Side-chain swaps in a nanobody against a ribosomal RNA methyltransferase

The target is ribosomal RNA small subunit methyltransferase G from Sphingomonadales: MTEAEARAWIAERYGDDKIAALERYVALLLAANAEQNLISKATEPTIWTRHILDSAQLVRFAPDAEQWLDVGSGPGLPGIVIAILTGRPMLLVEPRRRRAEFLSEIAGQLALSDVRVKQAMIERVRGESFDVVTARAYAPLPEIFSSTIPLTHPSTIWILPKGRSAARELDDARQAWQGVFHVEQSLTDDEAKIIVATGVRPR

The starting binder is a nanobody of 117 residues: DVQLVESGGGVVQPGGSLRLSCVASGYTVSSYDSGWYRQAPGKEREKVAHILYIGRIKYADSAKGRFTISRDESKNTVYLQMNSLRPEDTAAYYCRAYDPRNALYYWGQGTLVTVSS

Predicted complex (target, then binder):
């Protein structure tokens, strides 16, 4: 998939105003990446496939969801992209101070009034319930489930991008966790998988 | 070739029941999200009920407690059981399928429901 094809895929489904908003996010991300190493320099020329569409594609699995949680948001991938595309409430949880400050600045500059940023370890977040949980961080599935379950309800959907290790991670997670699990293909990488889960609870 | 054919509409008295059917072809009903929408004359089309491919069900507030969405894989069909019907439920009812892998929507032609005394 080319950069132009990735942009077209998003434009066809979300419209040109969303592309314009994503272009502003890309510009801010690239400017900050010169100083902070927010994404790999090697992926800057392919940012629309490797980061933007890689994030945007997750909306496919919960297109009508209201409340979103993004764990370990880093530079805002996937959380900022999802918030731009859906316009829905989004909580970004990021423990690192500089990253949380970047996320708050980006949300402000992009006028994302329904985006909240919480500088915290996910285990310390309390008192809220979300319809969808995303995490692009490298935490293993059992840790993602254990840390996020208190922030969910029975109908919550997890949408978790994983690399080629997805099947092994899922086998490991099933030892302690039950639920409905689907392994979906990524649009951006033939070897990447996306785990879509619901009804997740302790065995 | 994805196709959706609705049936089961008709005229019914207030308090009555109807069961709408949406027969799907070109895909397996459990692989897509399924939903029912309705459009009354002069109004915007509105969501009534959804069942996601992973099994999650959601209802509009106006449908909760009265309507039930379900699917039958053996008949490749999505149902809407409508109980305790009211005159304000009068509308054309449309089945929608959504392919989550390609993010594509498909619509049926609709079936008419009239609730009148």
């Amino acid at each position: 998939m080319t950069e132009a094809e990735a942009r077209a895929w998003i434009a066809e489904r979300y419209g040109d105003d969303k592309i314009a908003a994503l272009e502003r996010y890309v510009a801010l991300l690239l400017a900050a990446n010169a100083e902070q190493n927010l994404i790999s320099k090697a992926t800057e020329p392919t940012i629309w496939t490797r980061h933007i569409l890689d994030s945007a594609q997750l909306v496919r699995f919960a297109p009508d969801a209201e409340q979103w949680l993004d764990v370990g948001s880093g530079p805002g991938l996937p959380g900022i992209v999802i918030a731009i595309l859906t316009g829905r409430p989004m909580l970004l949880v990021e423990p690192r101070r500089r990253r949380a400050e970047f996320l708050s600045e980006i949300a402000g500059q992009l006028a994302l009034s329904d985006v909240r940023v919480k500088q915290a370890m996910i285990e310390r977040v309390r008192g809220e319930s979300f319809d969808v949980v995303t995490a692009r961080a490298y935490a293993p599935l059992p840790e993602i489930f254990s840390s996020t379950i208190p922030l969910t309800h029975p109908s919550t959907i997890w949408i978790l991008p994983k690399g080629r290790s997805a099947a092994r991670e899922l086998d490991d997670a099933r030892q302690a966790w039950q639920g409905v699990f689907h392994v979906e293909q990524s649009l951006t990488d033939d070897e990447a998988k996306i785990i879509v889960a619901t009804g997740v609870r302790p065995r | 070739d994805v196709q959706l054919v609705e049936s089961g509409g008709g005229v019914v008295q207030p308090g009555g029941s109807l069961r709408l059917s949406c027969v799907a072809s070109g895909y397996t009903v459990s692989s897509y999200d399924s939903g029912w929408y309705r459009q009354a004359p002069g109004k915007e089309r509105e969501k009534v009920a959804h069942i996601l491919y992973i099994g999650r069900i959601k209802y509009a507030d106006s449908a909760k407690g009265r309507f039930t969405i379900s699917r039958d894989e053996s008949k490749n069909t999505v149902y809407l059981q409508m109980n305790s019907l009211r005159p304000e439920d009068t509308a054309a009812y449309y089945c929608r399928a959504y392919d989550p892998r390609n993010a594509l929507y498909y619509w049926g032609q609709g079936t008419l429901v009239t609730v009148s005394s």

The site on the target includes helix residues Arg13, Arg60 and Phe61, loop residues Pro63, Asp64 and Ser155, and a strand surface bearing Ile157, Val180, His182, Glu184 and Val196 to Thr198. The nanobody meets it mainly through its CDR2 and CDR3 loops. Numbering is sequential along each chain and follows no antibody scheme.

All structures and binding outcomes here are computer predictions, not measurements. Each trial alters the best design so far and is compared with it, and its swaps are carried forward only if they improve on it.

Q: Trial 1 changes isoleucine 54 to leucine and arginine 56 to alanine in CDR2. Ile54 packs against target His182, Val196 and Thr198, while Arg56 lies against target Ser155 and Ile157 and hydrogen bonds to the Ser155 backbone. What happens?

A: Predicted affinity rises, and both swaps are kept. Leu54 holds the same partners, Ala56 only grazes target Thr198, and binder Ala103 leaves target Arg13. Leucine may fit the strands better, or removing a long, flexible arginine may help, but the trial cannot separate these.

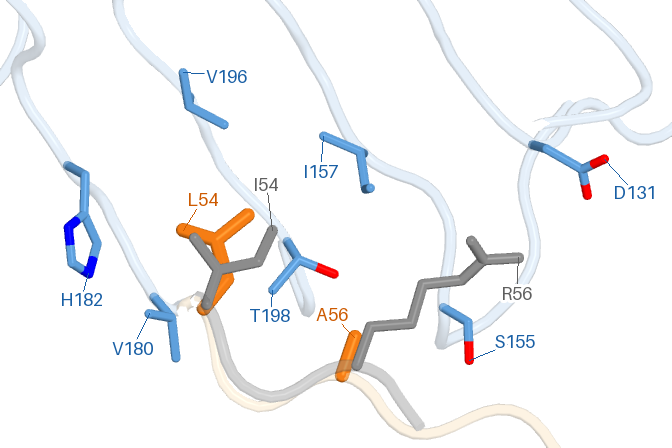
Isoleucine 54 to leucine and arginine 56 to alanine, with old side chains gray, new ones orange, and target residues including Ser155, His182 and Thr198 blue. Each close-up shows one of several predicted models, with close polar atoms joined by dashes; only those that persist from model to model count as bonds in the text.

Q: Trial 2 swaps aspartate 33 to valine in CDR1 and leucine 52 to phenylalanine in CDR2. Asp33 brushes target Pro63, and Leu52 rests on target Ile157. How does the design fare?

A: It is expected to be a weaker binder. Val33 has no lasting contact, while Phe52 reaches target Val196 as well as Ile157. Binder Ala56 gains packing and Lys58 pairs with target Asp131, but Asn102 loses its backbone hydrogen bond to target Arg13. The added contacts apparently do not offset the costs.

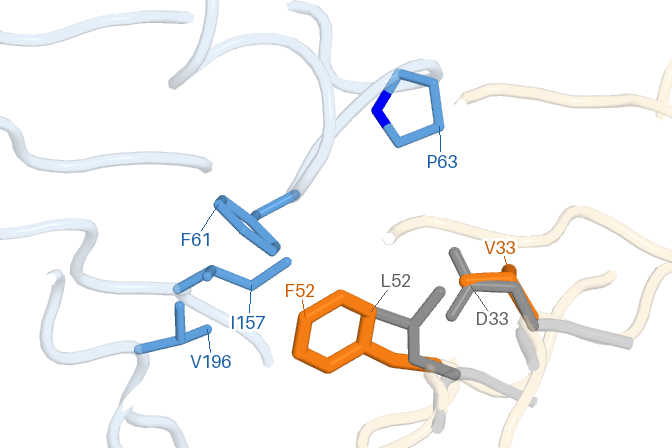
Leucine 52 to phenylalanine and aspartate 33 to valine, with target Phe61, Pro63, Ile157 and Val196.

Q: Trial 3 makes tyrosine 98 to tryptophan and arginine 101 to glutamate in CDR3. Both old residues hydrogen bond to target Arg60. Tyr98 also packs against target Arg60 and Pro63, and Arg101 forms a salt bridge with target Glu184. What follows?

A: Computed binding goes down sharply, and the model cannot place the nanobody reliably. Glu101 would face a like charge, and tryptophan lacks tyrosine's hydroxyl, so either could be responsible.

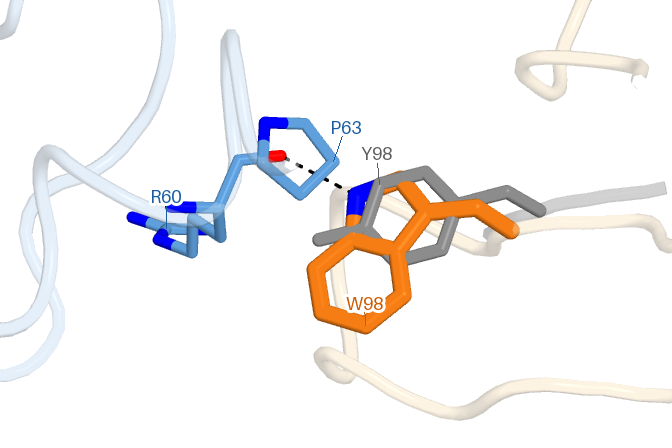
Tyrosine 98 to tryptophan beside target Arg60 and Pro63.

Q: Trial 4 changes only leucine 52 to alanine, shortening the side chain that rests on target Ile157. What is the effect?

A: The swap is computed to be unfavorable. Ala52 no longer reaches the target, and binder Pro100 loses its packing on target Phe61. A methyl group may be too small to support the surrounding interface.

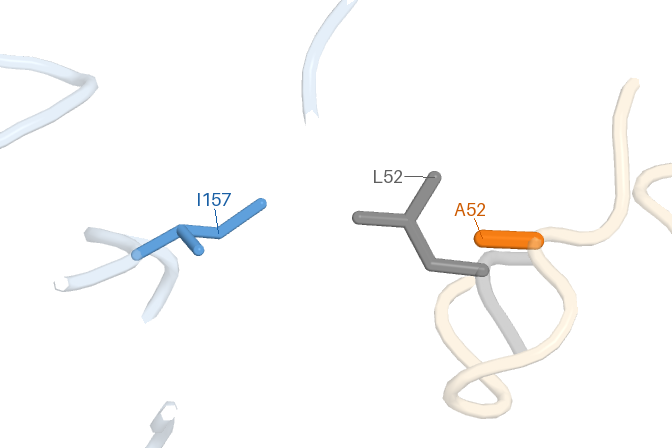
Leucine 52 to alanine near target Ile157.

Q: Trial 5 tries tyrosine 98 to leucine, where the ring lies against target Arg60 and Pro63 and bonds to the Arg60 backbone. How does it compare?

A: Predicted affinity falls steeply, with no dependable binding arrangement. This lone swap shows how much rests on Tyr98. Leucine is hydrophobic but offers neither a flat ring nor a hydrogen-bonding side chain, and both probably matter.

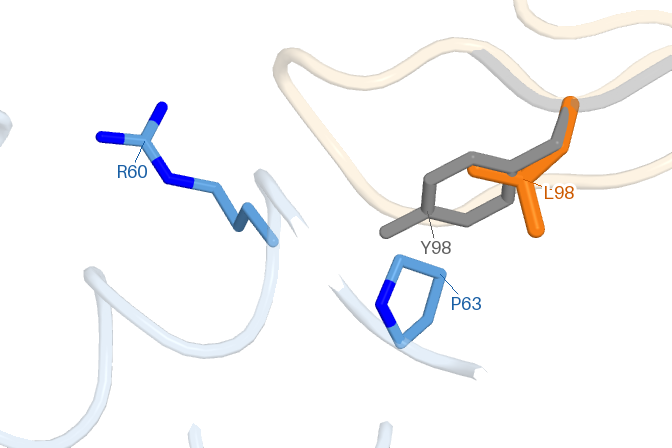
Tyrosine 98 to leucine, laid onto the earlier design's pose, with target Arg60 and Pro63.

Q: Trial 6 alters CDR2 with tyrosine 53 to methionine, leucine 54 to aspartate and isoleucine 57 to leucine. Tyr53 packs on target Phe61 and His182 and hydrogen bonds to Glu184. Leu54 covers target His182, Val196 and Thr198, and Ile57 skims target Ser155. What results?

A: The design is far inferior by the score, and its position is uncertain. Methionine cannot replace the hydroxyl bond, and aspartate would put a charge on a largely nonpolar patch. No swap can be singled out.

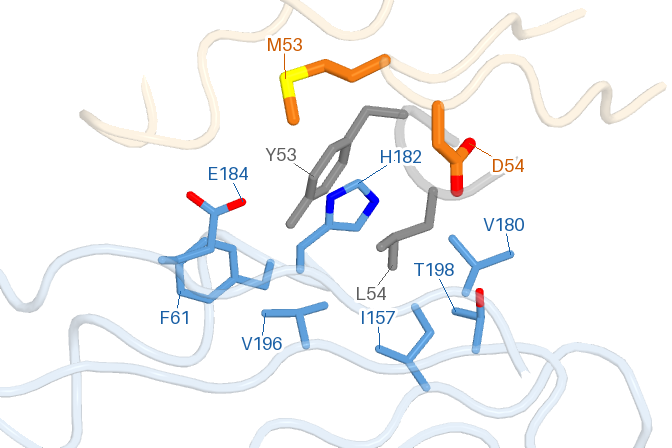
Leucine 54 to aspartate and tyrosine 53 to methionine, with target Phe61, His182, Glu184, Val196 and Thr198.

Q: Trial 7 combines tyrosine 98 to tryptophan, proline 100 to serine and tyrosine 105 to valine in CDR3. Tyr98 engages target Arg60 and Pro63, Pro100 sits on target Phe61, and Tyr105 grazes target Pro63. What does the model predict?

A: It predicts a much weaker binder and finds no convincing complex. Tryptophan may fit poorly, serine may loosen the loop, and valine removes an aromatic ring, but their effects are entangled.

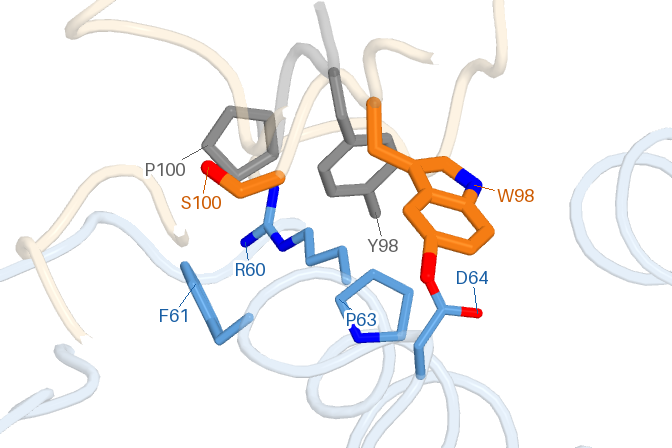
Tyrosine 98 to tryptophan and proline 100 to serine, with target Arg60, Phe61, Pro63 and Asp64.

Q: Trial 8 makes leucine 52 to asparagine in CDR2, plus asparagine 102 to leucine and leucine 104 to arginine in CDR3. Leu52 packs on target Ile157, the Asn102 backbone bonds to target Arg13, and Leu104 has no regular partner. What happens?

A: Computed binding goes up, and all three swaps are carried forward. Asn52 only brushes Ile157, Leu102 keeps the backbone bond, and Arg104 stays free of the target. These contacts do not explain the gain, though they show that close packing at position 52 is dispensable in this combination.

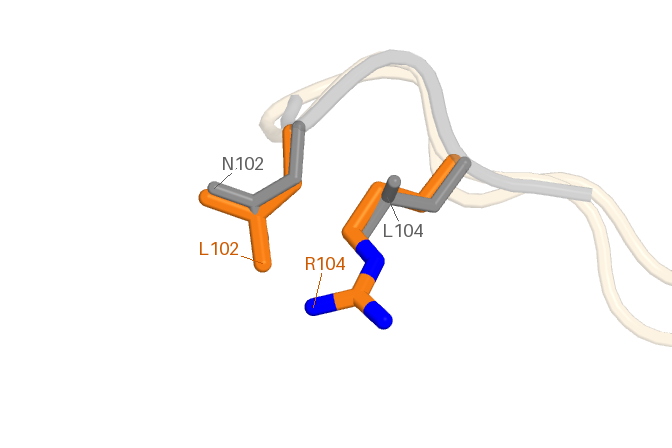
Asparagine 102 to leucine and leucine 104 to arginine, with no target residue near enough to draw.

Q: Trial 9 swaps serine 31 to threonine at a CDR1 position with no consistent target contact. Does anything change?

A: Predicted affinity is essentially level, so Ser31 stays. Thr31 also makes no lasting contact, and its extra methyl group presumably has nothing to act on.

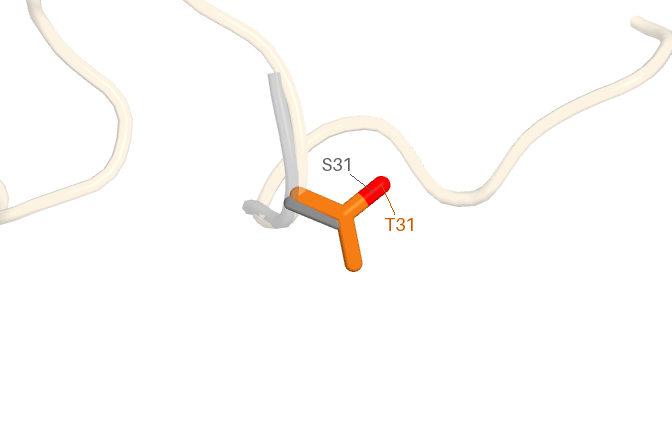
Serine 31 to threonine, with no target residue within drawing range.

Q: Trial 10 brings together tyrosine 53 to glutamine, isoleucine 57 to tyrosine and tyrosine 105 to valine. Tyr53 contacts target Phe61 and His182 and bonds to Glu184. Ile57 lightly meets target Ser155, as Tyr105 does target Pro63 and Asp64. How does it fare?

A: The combination is computed to be highly unfavorable, leaving the placement unresolved. Glutamine can hydrogen bond but lacks a ring to lay against Phe61 and His182. That is a plausible cause, though the other swaps may contribute.

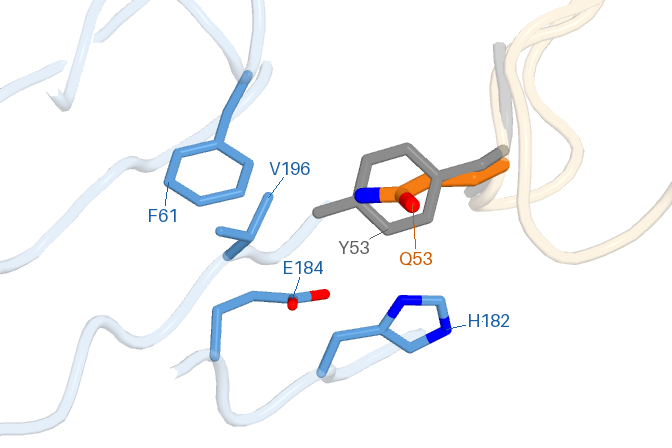
Tyrosine 53 to glutamine, with target Phe61, His182, Glu184 and Val196.

Q: Trial 11 changes histidine 50 to lysine in CDR2, tyrosine 98 to histidine and arginine 101 to phenylalanine. His50 just reaches target Asp64, Tyr98 holds target Arg60 and Pro63, and Arg101 bonds to target Arg60 and pairs with Glu184. What is the outcome?

A: Predicted affinity falls a long way, and no trustworthy pose emerges. Phenylalanine cannot form the salt bridge and histidine lacks tyrosine's reach, so two attachments may weaken together.

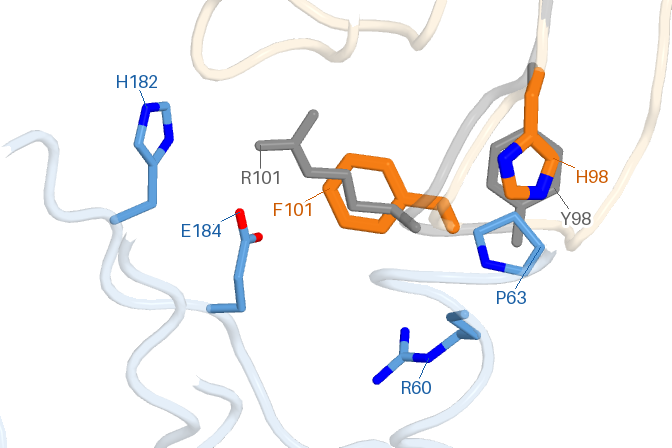
Arginine 101 to phenylalanine and tyrosine 98 to histidine, laid onto the earlier design's pose, with target Arg60, Pro63, His182 and Glu184.

Q: Trial 12 tries proline 100 to tyrosine and leucine 102 to glycine. Pro100 rests on target Phe61, and the Leu102 backbone bonds to target Arg13. What follows?

A: Computed binding hardly moves, and neither swap is kept. Gly102 preserves the backbone bond, while Tyr100 packs on Phe61 and bonds to target Glu184. Binder Tyr53 gives up Glu184 for the Phe61 backbone, and Leu54 loses target Val180. Gains and losses seem to cancel.

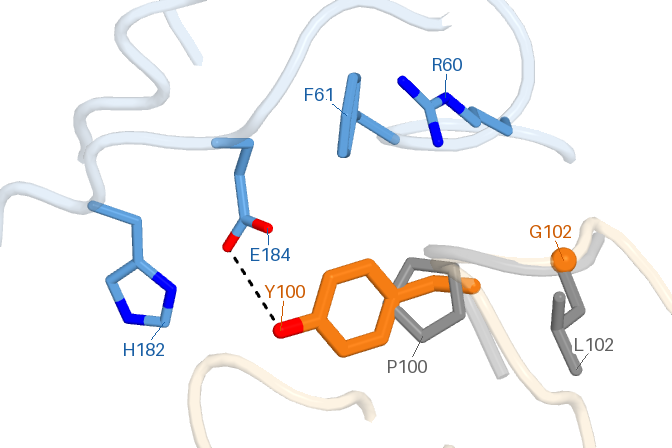
Proline 100 to tyrosine and leucine 102 to glycine, with target Arg60, Phe61, His182 and Glu184.

Q: Trial 13 swaps lysine 58 to threonine in CDR2, where the lysine makes glancing contact with target Asp131. What is the effect?

A: The design is expected to be a stronger binder, and Thr58 is kept. It touches target Ser155 lightly, while binder framework residue Lys47 loses its salt bridge to target Asp64. The contacts offer no clear explanation, although threonine's preference for strand conformations might steady this segment.

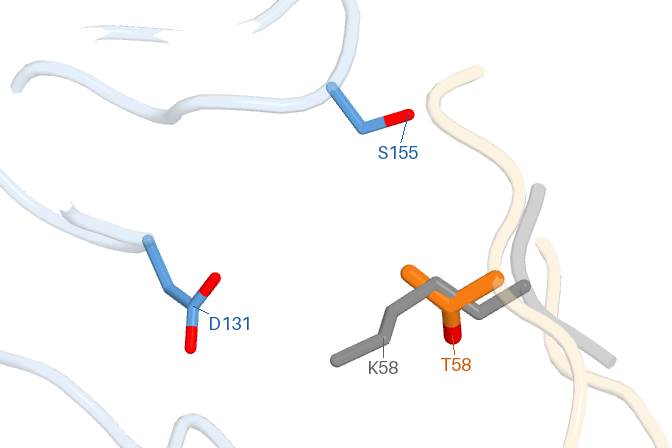
Lysine 58 to threonine, with target Asp131 and Ser155.

Q: Trial 14 tests tyrosine 98 to histidine alone, replacing the ring that packs on target Arg60 and Pro63 and bonds to the Arg60 backbone. How does it compare?

A: It is inferior by the score. His98 keeps both packing partners and binder Ala103 gains contact with target Trp9, but the hydrogen bond disappears. Set beside the steeper fall with leucine, this suggests that a ring does part of the job and the hydroxyl adds to it.

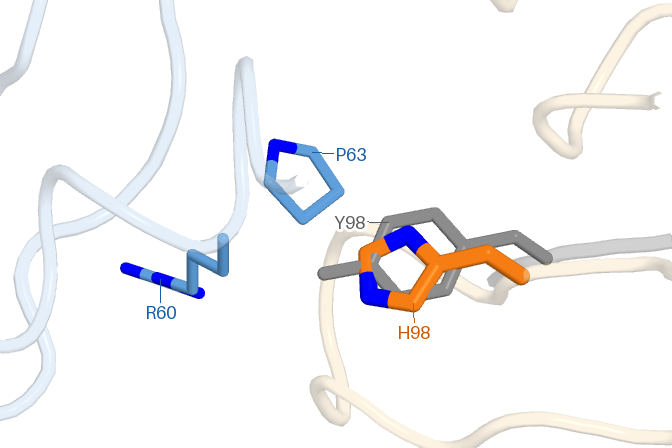
Tyrosine 98 to histidine against target Arg60 and Pro63.

Q: Trial 15 changes arginine 96 to lysine in CDR3, where the arginine forms a salt bridge with target Asp64. What happens?

A: Computed binding goes down. Lys96 retains the positive charge but makes no stable target contact. Arginine's longer reach and broad guanidinium group are probably what secure Asp64.

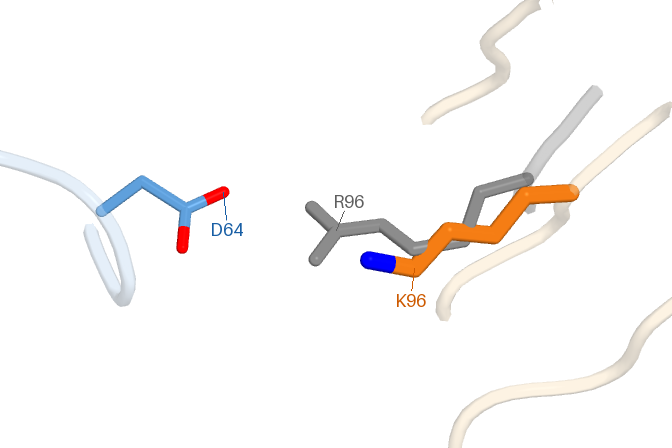
Arginine 96 to lysine near target Asp64.

Q: Trial 16 pairs tyrosine 32 to tryptophan in CDR1 with tyrosine 105 to aspartate. Tyr32 has no regular target partner, and Tyr105 grazes target Pro63 and Asp64. What results?

A: The pair is computed to be strongly unfavorable. Neither new residue holds a target contact. Such a large drop is hard to explain by contacts alone, but Asp105 might repel Asp64, or the loops may lose internal support.

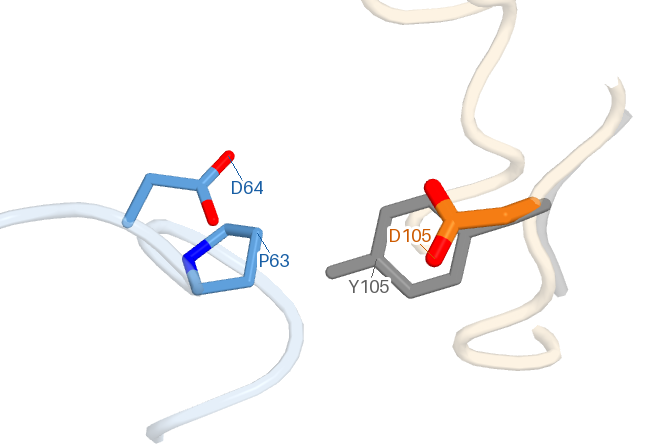
Tyrosine 105 to aspartate, with target Pro63 and Asp64.

Q: Trial 17 makes tyrosine 32 to tryptophan, aspartate 33 to threonine and tyrosine 98 to histidine. Tyr32 stands clear of the target, Asp33 brushes target Pro63, and Tyr98 packs on target Arg60 and Pro63 and bonds to Arg60. How does it fare?

A: Predicted affinity falls. Trp32 stays clear, Thr33 skims target Asp64, and His98 again packs without the hydrogen bond. Binder His50, Pro100 and Ala103 gain contacts, while Tyr53 loses packing on target Glu184. His98 could account for the decline, and the milder result with Trp32 present points toward Asp105 as the larger problem in trial 16.

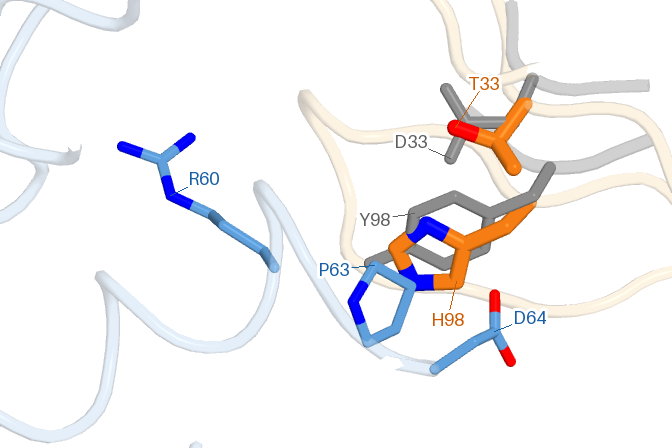
Tyrosine 98 to histidine and aspartate 33 to threonine, with target Arg60, Pro63 and Asp64.

Q: Trial 18 combines aspartate 33 to glutamate, tyrosine 98 to arginine and proline 100 to valine. Asp33 grazes target Pro63, Tyr98 engages target Arg60 and Pro63, and Pro100 lies on target Phe61. What does the model predict?

A: A far weaker binder is expected, with no well-defined position on the target. Arg98 would put a positive charge beside Arg60 while removing the tyrosine ring, although the other swaps may share the blame.

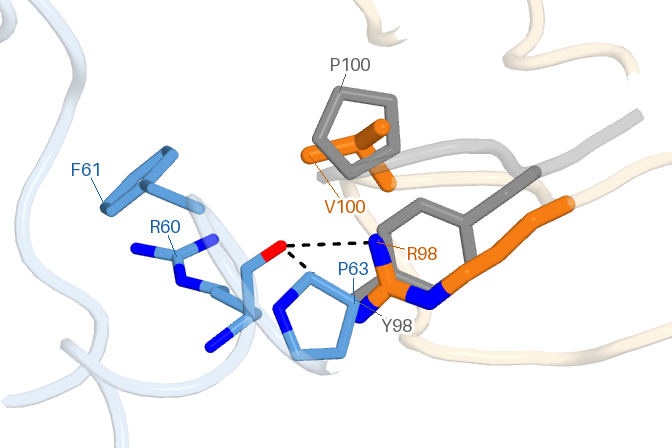
Tyrosine 98 to arginine and proline 100 to valine, with target Arg60, Phe61 and Pro63.

The best design overall comes from trial 13: DVQLVESGGGVVQPGGSLRLSCVASGYTVSSYDSGWYRQAPGKEREKVAHINYLGAITYADSAKGRFTISRDESKNTVYLQMNSLRPEDTAAYYCRAYDPRLARYYWGQGTLVTVSS

It carries Asn52, Leu54, Ala56, Thr58, Leu102 and Arg104. It is far superior to the start by the score, and its interface is predicted with confidence.

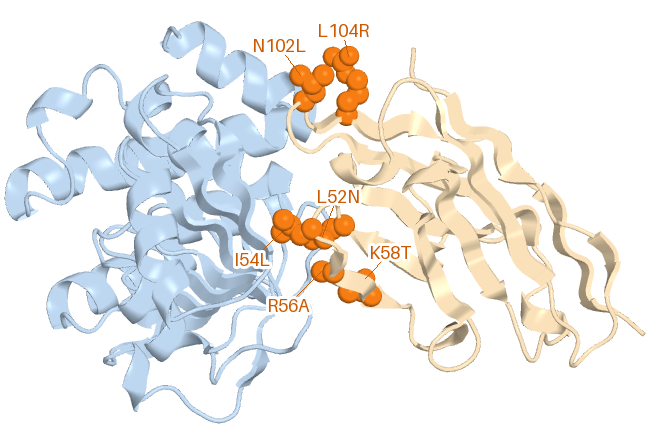
The whole final complex, with the target pale blue, the binder pale orange, and side chains that differ from the start as orange spheres.

In CDR3, the predictions favor tyrosine at 98, packing on target Arg60 and Pro63 and bonding to the Arg60 backbone, and arginine at 96 to reach target Asp64. Single swaps support both. Binder Arg101 pairs with target Glu184, though it is only replaced alongside other residues. Position 100 needs to cover target Phe61, which proline or tyrosine can do, and position 102 bonds to target Arg13 through its backbone with varied side chains.

In CDR2, the predictions favor tyrosine at 53 against target Phe61, His182 and Glu184, and hydrophobic leucine at 54 across target Val180, His182 and Val196 to Thr198. Compact residues at 56 and 58 suit the edge near target Ser155, to which the binder's Ile57 backbone bonds.

The modelled results argue against replacing binder Tyr98, putting lysine at 96 or shrinking position 52 to alanine. Combined swaps also caution against acidic residues at 54, 101 and 105, and against losing the rings at 53 and 105.